Client: The target is DNA polymerase III subunit alpha, Gram-positive type, from candidate phyla bacteria, possibly just one domain: MPLPNLSFTVLDTETTGFIPRTNRVIEFASLRIEEGKIVDRFEELIAIPKNDVPPVIQVLTRIRPEALAGKPIFEECKKQILEKIGADTMIVGQNVSFDIKMLKGEGMDLSDRPWIDTSMLASLVFPELASYSLSYVSTVLT

The starting nanobody, numbered sequentially, is: QVQLVESGGGLVQVGGSLRLSCVVSGSIGPIFGMGWYRQAPGKRREMVADIYSNGRTTYAGSVKGRFTISRDNAKKTSYLQMNNVKPEDTGVYYCRLSSERTYWGQGTQVTVSS

Folding the sequences together gives this model.
């Protein structure tokens, strides 16, 4: 049964801007879906050089430099993040090609992984995902 | 308020066994994943074992075959059975739990003596 056994990872990132490598990932969040049910939820705040979060990003994300103090840098949590995404999952997210590009800028190349934008998932395929919106995933880190 | 309480840490001889427990206290939403992480002095925190709500487990390569994670959903408890412990297993062991957010325990010290 291809679809009933498919595993998904819904992911979202917060970043300091839109340009990979120049702008950095400061938060990662994911939900693991197996057999149509959420089986794990993960989030991590990620420190960056001087924890330099632009003021406009601080307002938009509610992530201030102080929140990143003591948090791992991306390289320190890269292995854990990769494990949470999973090797054999379908990646899911809103505008998730953006998240994939930003993660590649941090040294995590997911470009050969299958992925689906949530607009393509629109409630008809996975009702459990509809109850755990991407905005819920992104705001749980507050 | 939600708190994770680790127990079972302490001193253990090389080759011995130890069982860690993590109990959730307080009112919490649905529990998804539970796990154990460890940190030795001067080293990064690393995942030791994770167990998802559907029973799927993952282990760090360094502990596979020696450690076993399990969970009791009714008691909101996870267990880490540590067998054939080695000096490199020394560190502070932290319980992780995923629900409406990620919760971490305060940590319990495990010291492997020769």

Consultant: All structures here are computed rather than measured, and each change in binding reflects how a predictive model rates that variant's interface.

Client: What happens with p.Phe32Ile and p.Arg101Tyr?

Consultant: The binder's Phe32, in CDR1, rests against target Ile38 and Asp40, while Arg101, in CDR3, grazes target Arg41. The pair brings a large predicted loss, with no reliable placement on the target. Isoleucine may be a poor substitute for a flat ring, but neither edit is isolated.

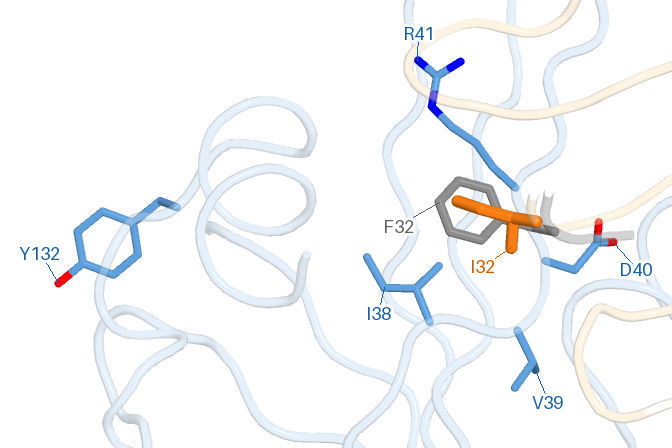
The p.Phe32Ile edit near target Ile38, Asp40 and Arg41, with the old side chain gray, the new one orange and target residues blue. Here and below, any dashes link polar atoms that lie close in one sampled model; the text goes by what most predictions agree on, which may be fewer bonds.

Client: And p.Gly33His with p.Arg101Gln?

Consultant: The binder's Gly33, in CDR1, skims target Val39 and Asp40, and Arg101 brushes target Arg41. Computed binding goes far down, and the binding mode becomes uncertain. Histidine could crowd the target's strand, though the shared loss of Arg101 could also matter.

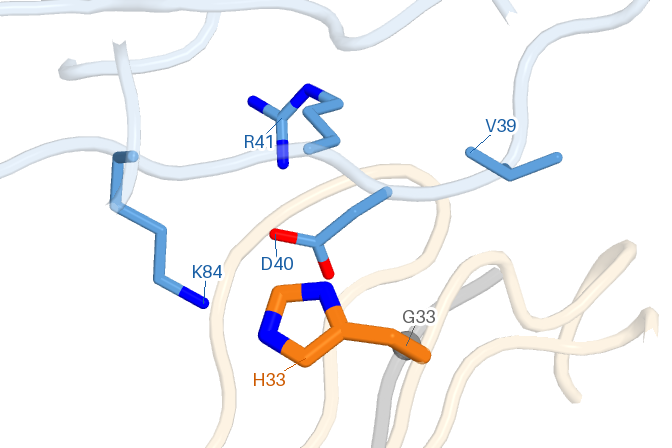
The p.Gly33His edit overlaid on the parent's pose, near target Val39 and Asp40.

Client: What about p.Pro30Ala and p.Asn54Lys?

Consultant: The binder's Pro30, in CDR1, makes no lasting contact. Its Asn54, in CDR2, hydrogen-bonds to target Glu34 and leans on Val39. This candidate is computed to be strongly unfavorable and has no dependable pose. Lysine might complement Glu34, but perhaps its length suits this spot less well than a compact amide.

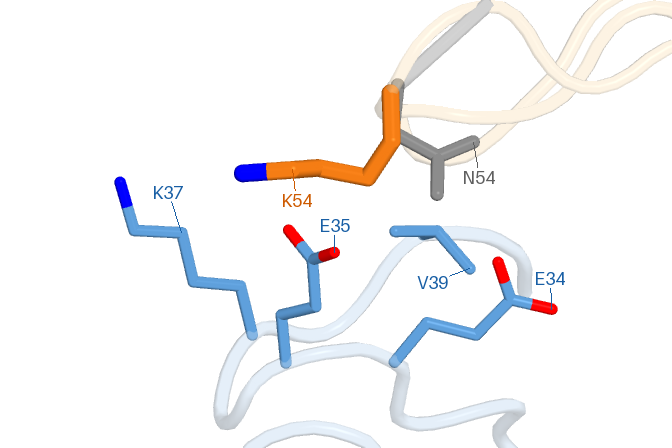
The p.Asn54Lys edit overlaid on the parent's pose, near target Glu34 and Val39.

Client: How do p.Ser53Tyr and p.Arg96Leu fare?

Consultant: The binder's Ser53, in CDR2, shares a backbone hydrogen bond with target Val39. Arg96, in CDR3, forms a salt bridge with target Asp40 and bonds to Arg41's backbone, though it lies near positive Lys84. The candidate is much less likely to bind, by the model, which cannot place it confidently. Tyrosine may obstruct the close backbone approach, and leucine cannot make arginine's polar bonds.

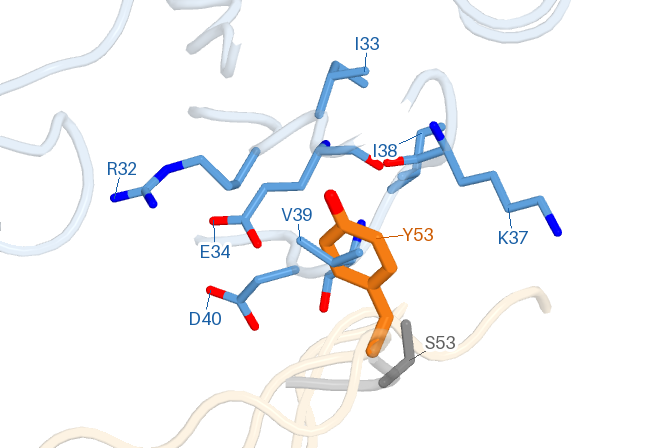
The p.Ser53Tyr edit overlaid on the parent's pose, near target Ile38, Val39 and Asp40.

Client: Suppose the edits are p.Thr58Lys and p.Thr102Glu?

Consultant: The binder's Thr58, in CDR2, has no consistent partner, while Thr102, in CDR3, hydrogen-bonds to target Glu43. The pair is predicted to be highly deleterious, leaving no trustworthy complex. Replacing a hydroxyl with a negative charge beside Glu43 plausibly causes repulsion, although the lysine may contribute.

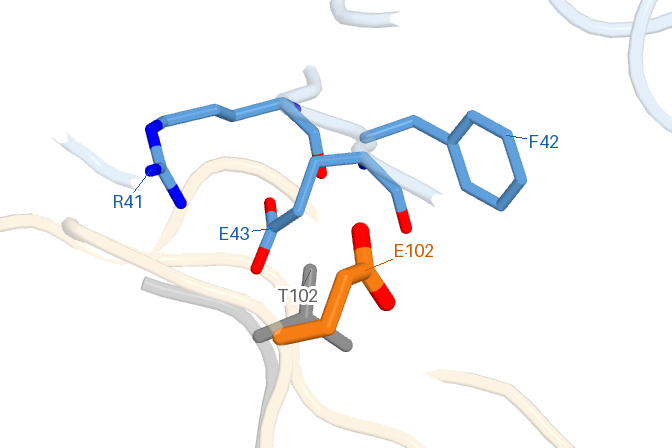
The p.Thr102Glu edit overlaid on the parent's pose, near target Arg41, Phe42 and Glu43.

Client: What do p.Gly33Ser and p.Tyr52Trp do?

Consultant: The binder's Gly33 only skims target Val39 and Asp40, while Tyr52, in CDR2, lies against target Arg32, Val39 and Asp40. Computed binding goes up, and this candidate becomes the parent.

Ser33 now nestles against Asp40 and hydrogen-bonds to it. Trp52 keeps tyrosine's contacts and also bonds to Asp40. A small hydroxyl and an indole NH both suit a carboxylate, which may explain the gain, though the credit cannot be divided.

Elsewhere, binder Thr102 gains a hydrogen bond to target Arg41, and binder Asp50 comes near the like-charged Asp40. The binder's Asn54 and Arg56 lose their polar bonds to Glu34, and Arg96 loses its salt bridge with Asp40.

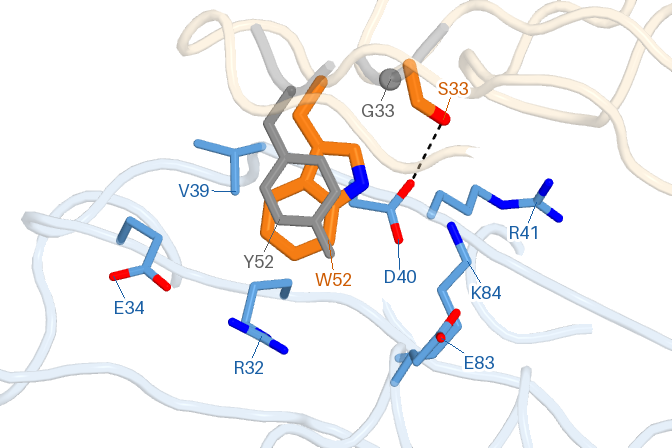
The p.Tyr52Trp and p.Gly33Ser edits near target Arg32, Val39 and Asp40.

Client: On that parent, what about p.Phe32Leu and p.Thr58Ser?

Consultant: The binder's Phe32 still sits on target Ile38 and Asp40, and Thr58 now lightly touches Glu83 on a target helix. There is a large predicted loss, with no settled pose. Leucine keeps the hydrophobic character but not the ring, so shape may matter at 32; this pair alone cannot establish that.

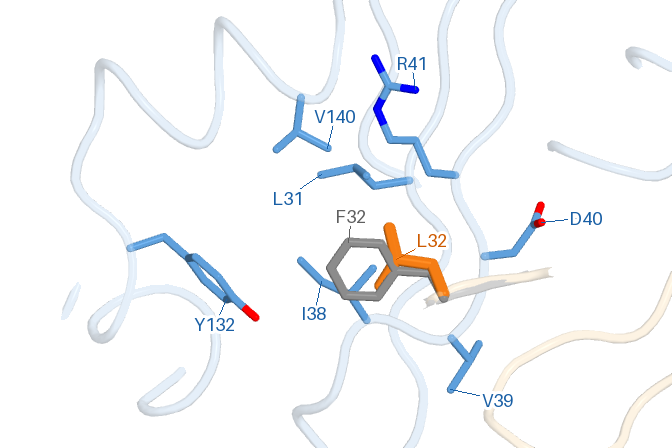
The p.Phe32Leu edit overlaid on the parent's pose, near target Ile38, Asp40 and Arg41.

Client: And p.Phe32Tyr with p.Ser33Pro?

Consultant: Both binder residues contact target Asp40, Ser33 through a hydrogen bond, and Phe32 also covers Ile38. The combination is computed to be very unfavorable, and its placement is unreliable. Proline removes the hydroxyl and constrains the backbone, which could mask whether tyrosine is tolerated.

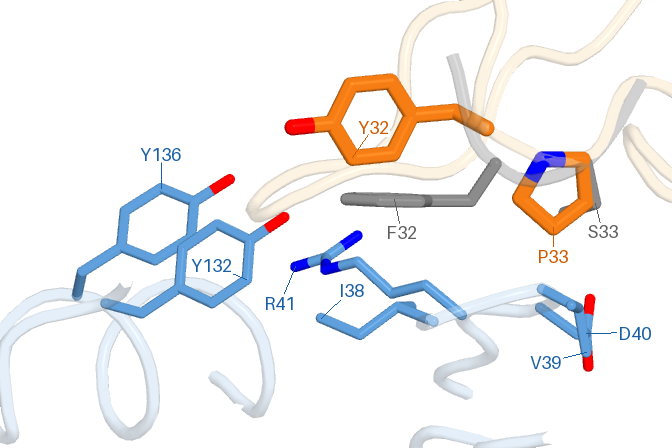
The p.Phe32Tyr and p.Ser33Pro edits overlaid on the parent's pose, near target Ile38 and Asp40.

Client: What comes of p.Thr58Val and p.Ser98Gly?

Consultant: The binder's Thr58 brushes target Glu83. Ser98, in CDR3, lies against target Arg41 and hydrogen-bonds to its backbone. Computed binding falls steeply.

Val58 presses on Glu83, but Gly98 hardly reaches Arg41, and binder Thr102 loses its bonds to Arg41 and Glu43. Added contacts from binder Tyr37, Arg44 and Asn54 to target Gln80, Glu76 and Glu34, respectively, do not compensate. The likely cause is CDR3's loosened hold on the strand.

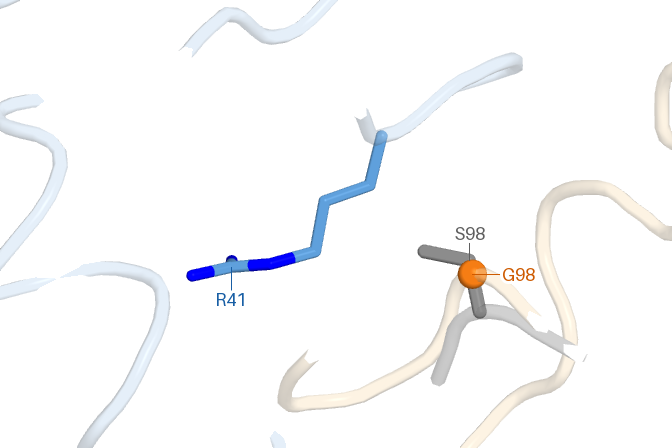
The p.Ser98Gly edit beside target Arg41.

Client: How about p.Ser33Asn and p.Ser53Gly?

Consultant: The binder's Ser33 bonds to target Asp40, and Ser53 pairs with Val39's backbone. By the model, this candidate is far less likely to bind, and no convincing pose emerges. Asparagine may be too large for serine's place, while glycine may loosen CDR2.

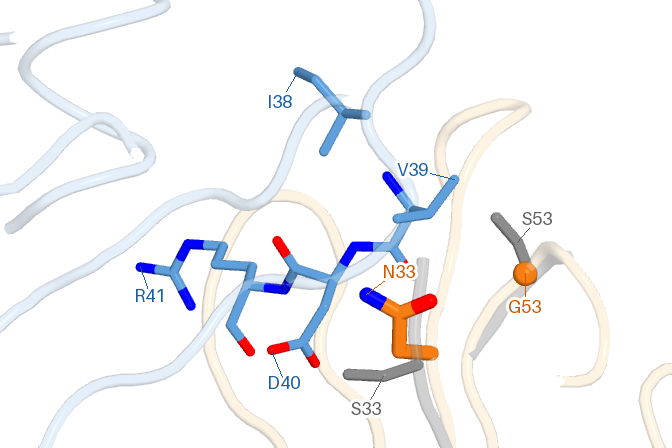
The p.Ser33Asn and p.Ser53Gly edits overlaid on the parent's pose, near target Val39 and Asp40.

Client: What if p.Ser53Gly comes with p.Arg101Leu instead?

Consultant: The binder's Ser53 has that backbone bond to target Val39, and Arg101 just reaches target Arg41. This is predicted to be deleterious, though less severely, so the parent stays.

Leu101 remains marginal, and Gly53 loses steady contact. Binder Ser33, Asn54 and Ser98 also lose packing along the strand, despite new contacts from binder Arg44, Arg56 and Thr58 to target Glu76, Glu34 and Glu83. Glycine can form backbone bonds, so its flexibility is the more plausible problem. The milder result also suggests Asn33 added to the previous loss.

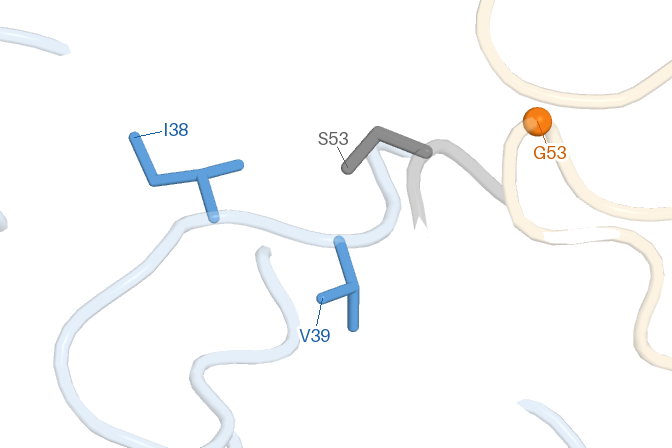
The p.Ser53Gly edit near target Ile38 and Val39.

Client: What follows from p.Phe32Arg and p.Trp52Tyr?

Consultant: The binder's Phe32 covers target Ile38 and Asp40. Trp52 spans target Arg32, Val39 and Asp40, bonding to the last. A large predicted loss follows, with no credible placement. Tyrosine at 52 is compatible with the starting pose, so suspicion falls more on arginine, which puts a flexible, charged group near hydrophobic Ile38.

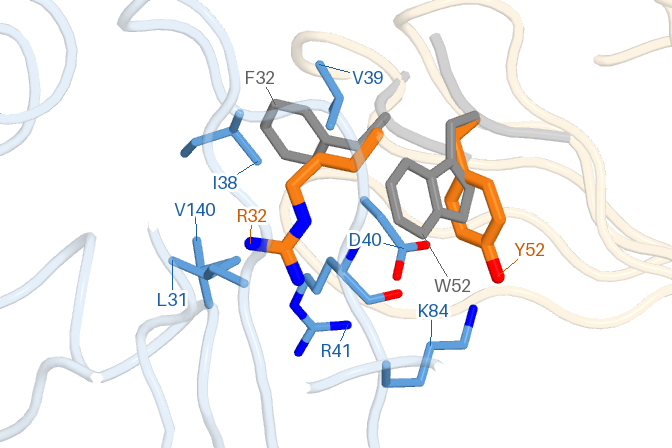
The p.Trp52Tyr and p.Phe32Arg edits overlaid on the parent's pose, near target Ile38, Val39 and Asp40.

Client: And p.Thr58Ile with p.Arg96His?

Consultant: The binder's Thr58 grazes target Glu83, and Arg96 bonds to target Arg41's backbone. Computed binding drops sharply, leaving the pose unresolved. Histidine may lack arginine's reach, and isoleucine offers Glu83 no polar partner.

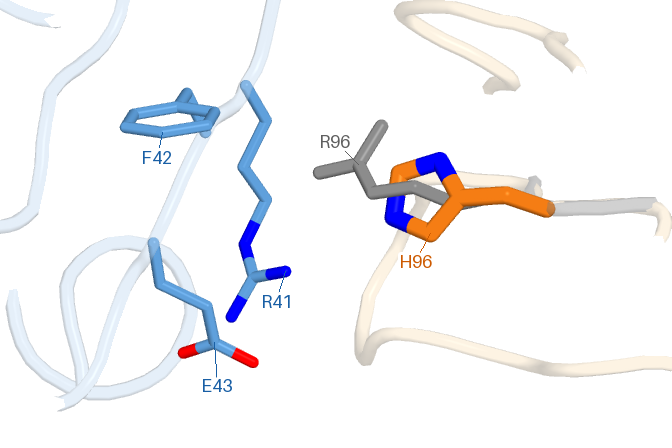
The p.Arg96His edit overlaid on the parent's pose, near target Arg41, Phe42 and Glu43.

Client: What happens with p.Trp52Gln and p.Arg96Ala?

Consultant: The binder's Trp52 lies across target Arg32, Val39 and Asp40, while Arg96 holds Arg41's backbone. The pair is computed to be strongly unfavorable, without a dependable arrangement. Glutamine gives up the broad aromatic face and alanine the long hydrogen-bond donor, so two supports probably go together.

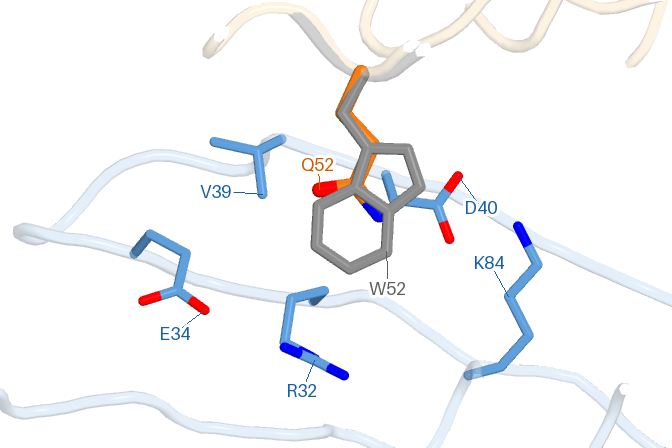
The p.Trp52Gln edit overlaid on the parent's pose, near target Arg32, Val39 and Asp40.

Client: What about p.Pro30Glu and p.Thr58Ser?

Consultant: The binder's Pro30 has no regular contact, and Thr58 only brushes target Glu83. There is a predicted gain, and both edits are carried forward.

Ser58 hydrogen-bonds to Glu83, perhaps because its hydroxyl turns more freely without threonine's methyl. Glu30 finds no steady partner, so contacts do not explain any contribution it makes. Ser58 also accompanies Leu32 in an earlier candidate, which points toward leucine as the problem there.

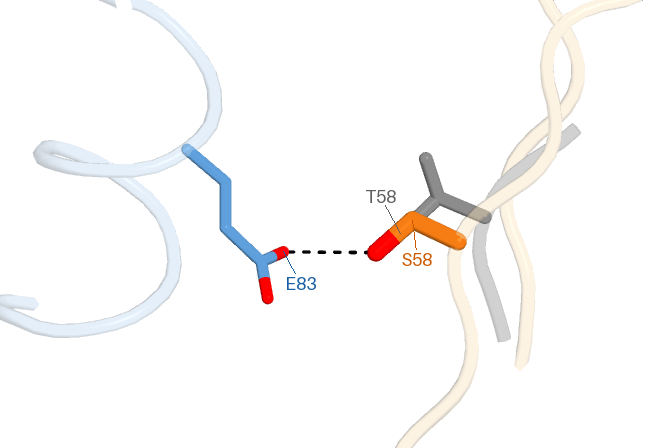
The p.Thr58Ser edit beside target Glu83.

Client: Which design is best overall?

Consultant: This one, carrying p.Pro30Glu, p.Gly33Ser, p.Tyr52Trp and p.Thr58Ser: QVQLVESGGGLVQVGGSLRLSCVVSGSIGEIFSMGWYRQAPGKRREMVADIWSNGRTSYAGSVKGRFTISRDNAKKTSYLQMNNVKPEDTGVYYCRLSSERTYWGQGTQVTVSS

It shows a large predicted gain over the start, although its modelled interface is only moderately confident.

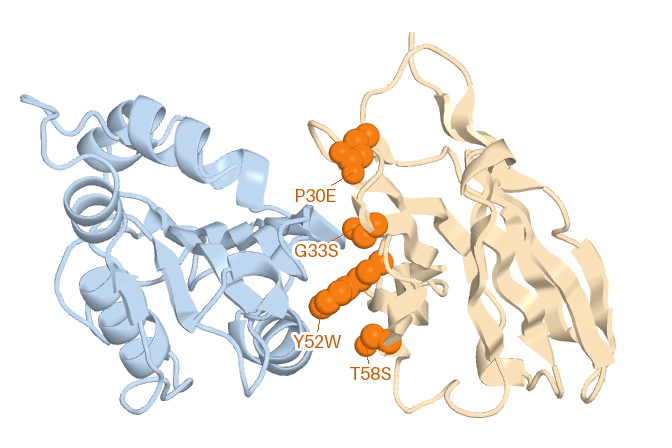
The final complex, with the target pale blue, the binder pale orange and side chains that differ from the start as orange spheres.

Client: So what does this target want from a binder?

Consultant: The predictions favor a close fit along the target's strand from Ile38 to Glu43. That means binder Phe32 against Ile38, Asp40 and Arg41, and a broad aromatic, Trp52, over target Arg32, Val39 and Asp40. Small hydroxyl residues supply hydrogen bonds: Ser33 to Asp40, Ser53 to Val39's backbone, Ser98 to Arg41 and Thr102 to Glu43. The binder's long Arg96 ends up against Phe42, bonded to Glu43's backbone.

The target's helix takes polar partners. Binder Ser58 and Tyr37 hydrogen-bond to Glu83 and Gln80, while binder Arg44 and Asp50 form salt bridges with Glu76 and Lys84.

The predictions lean against replacing the binder's Phe32 or Arg96, bulky residues at 33 or 53, glycine at 53 or 98, and negative charge at 102. Because every edit comes in a pair, each of these position-specific preferences remains an inference.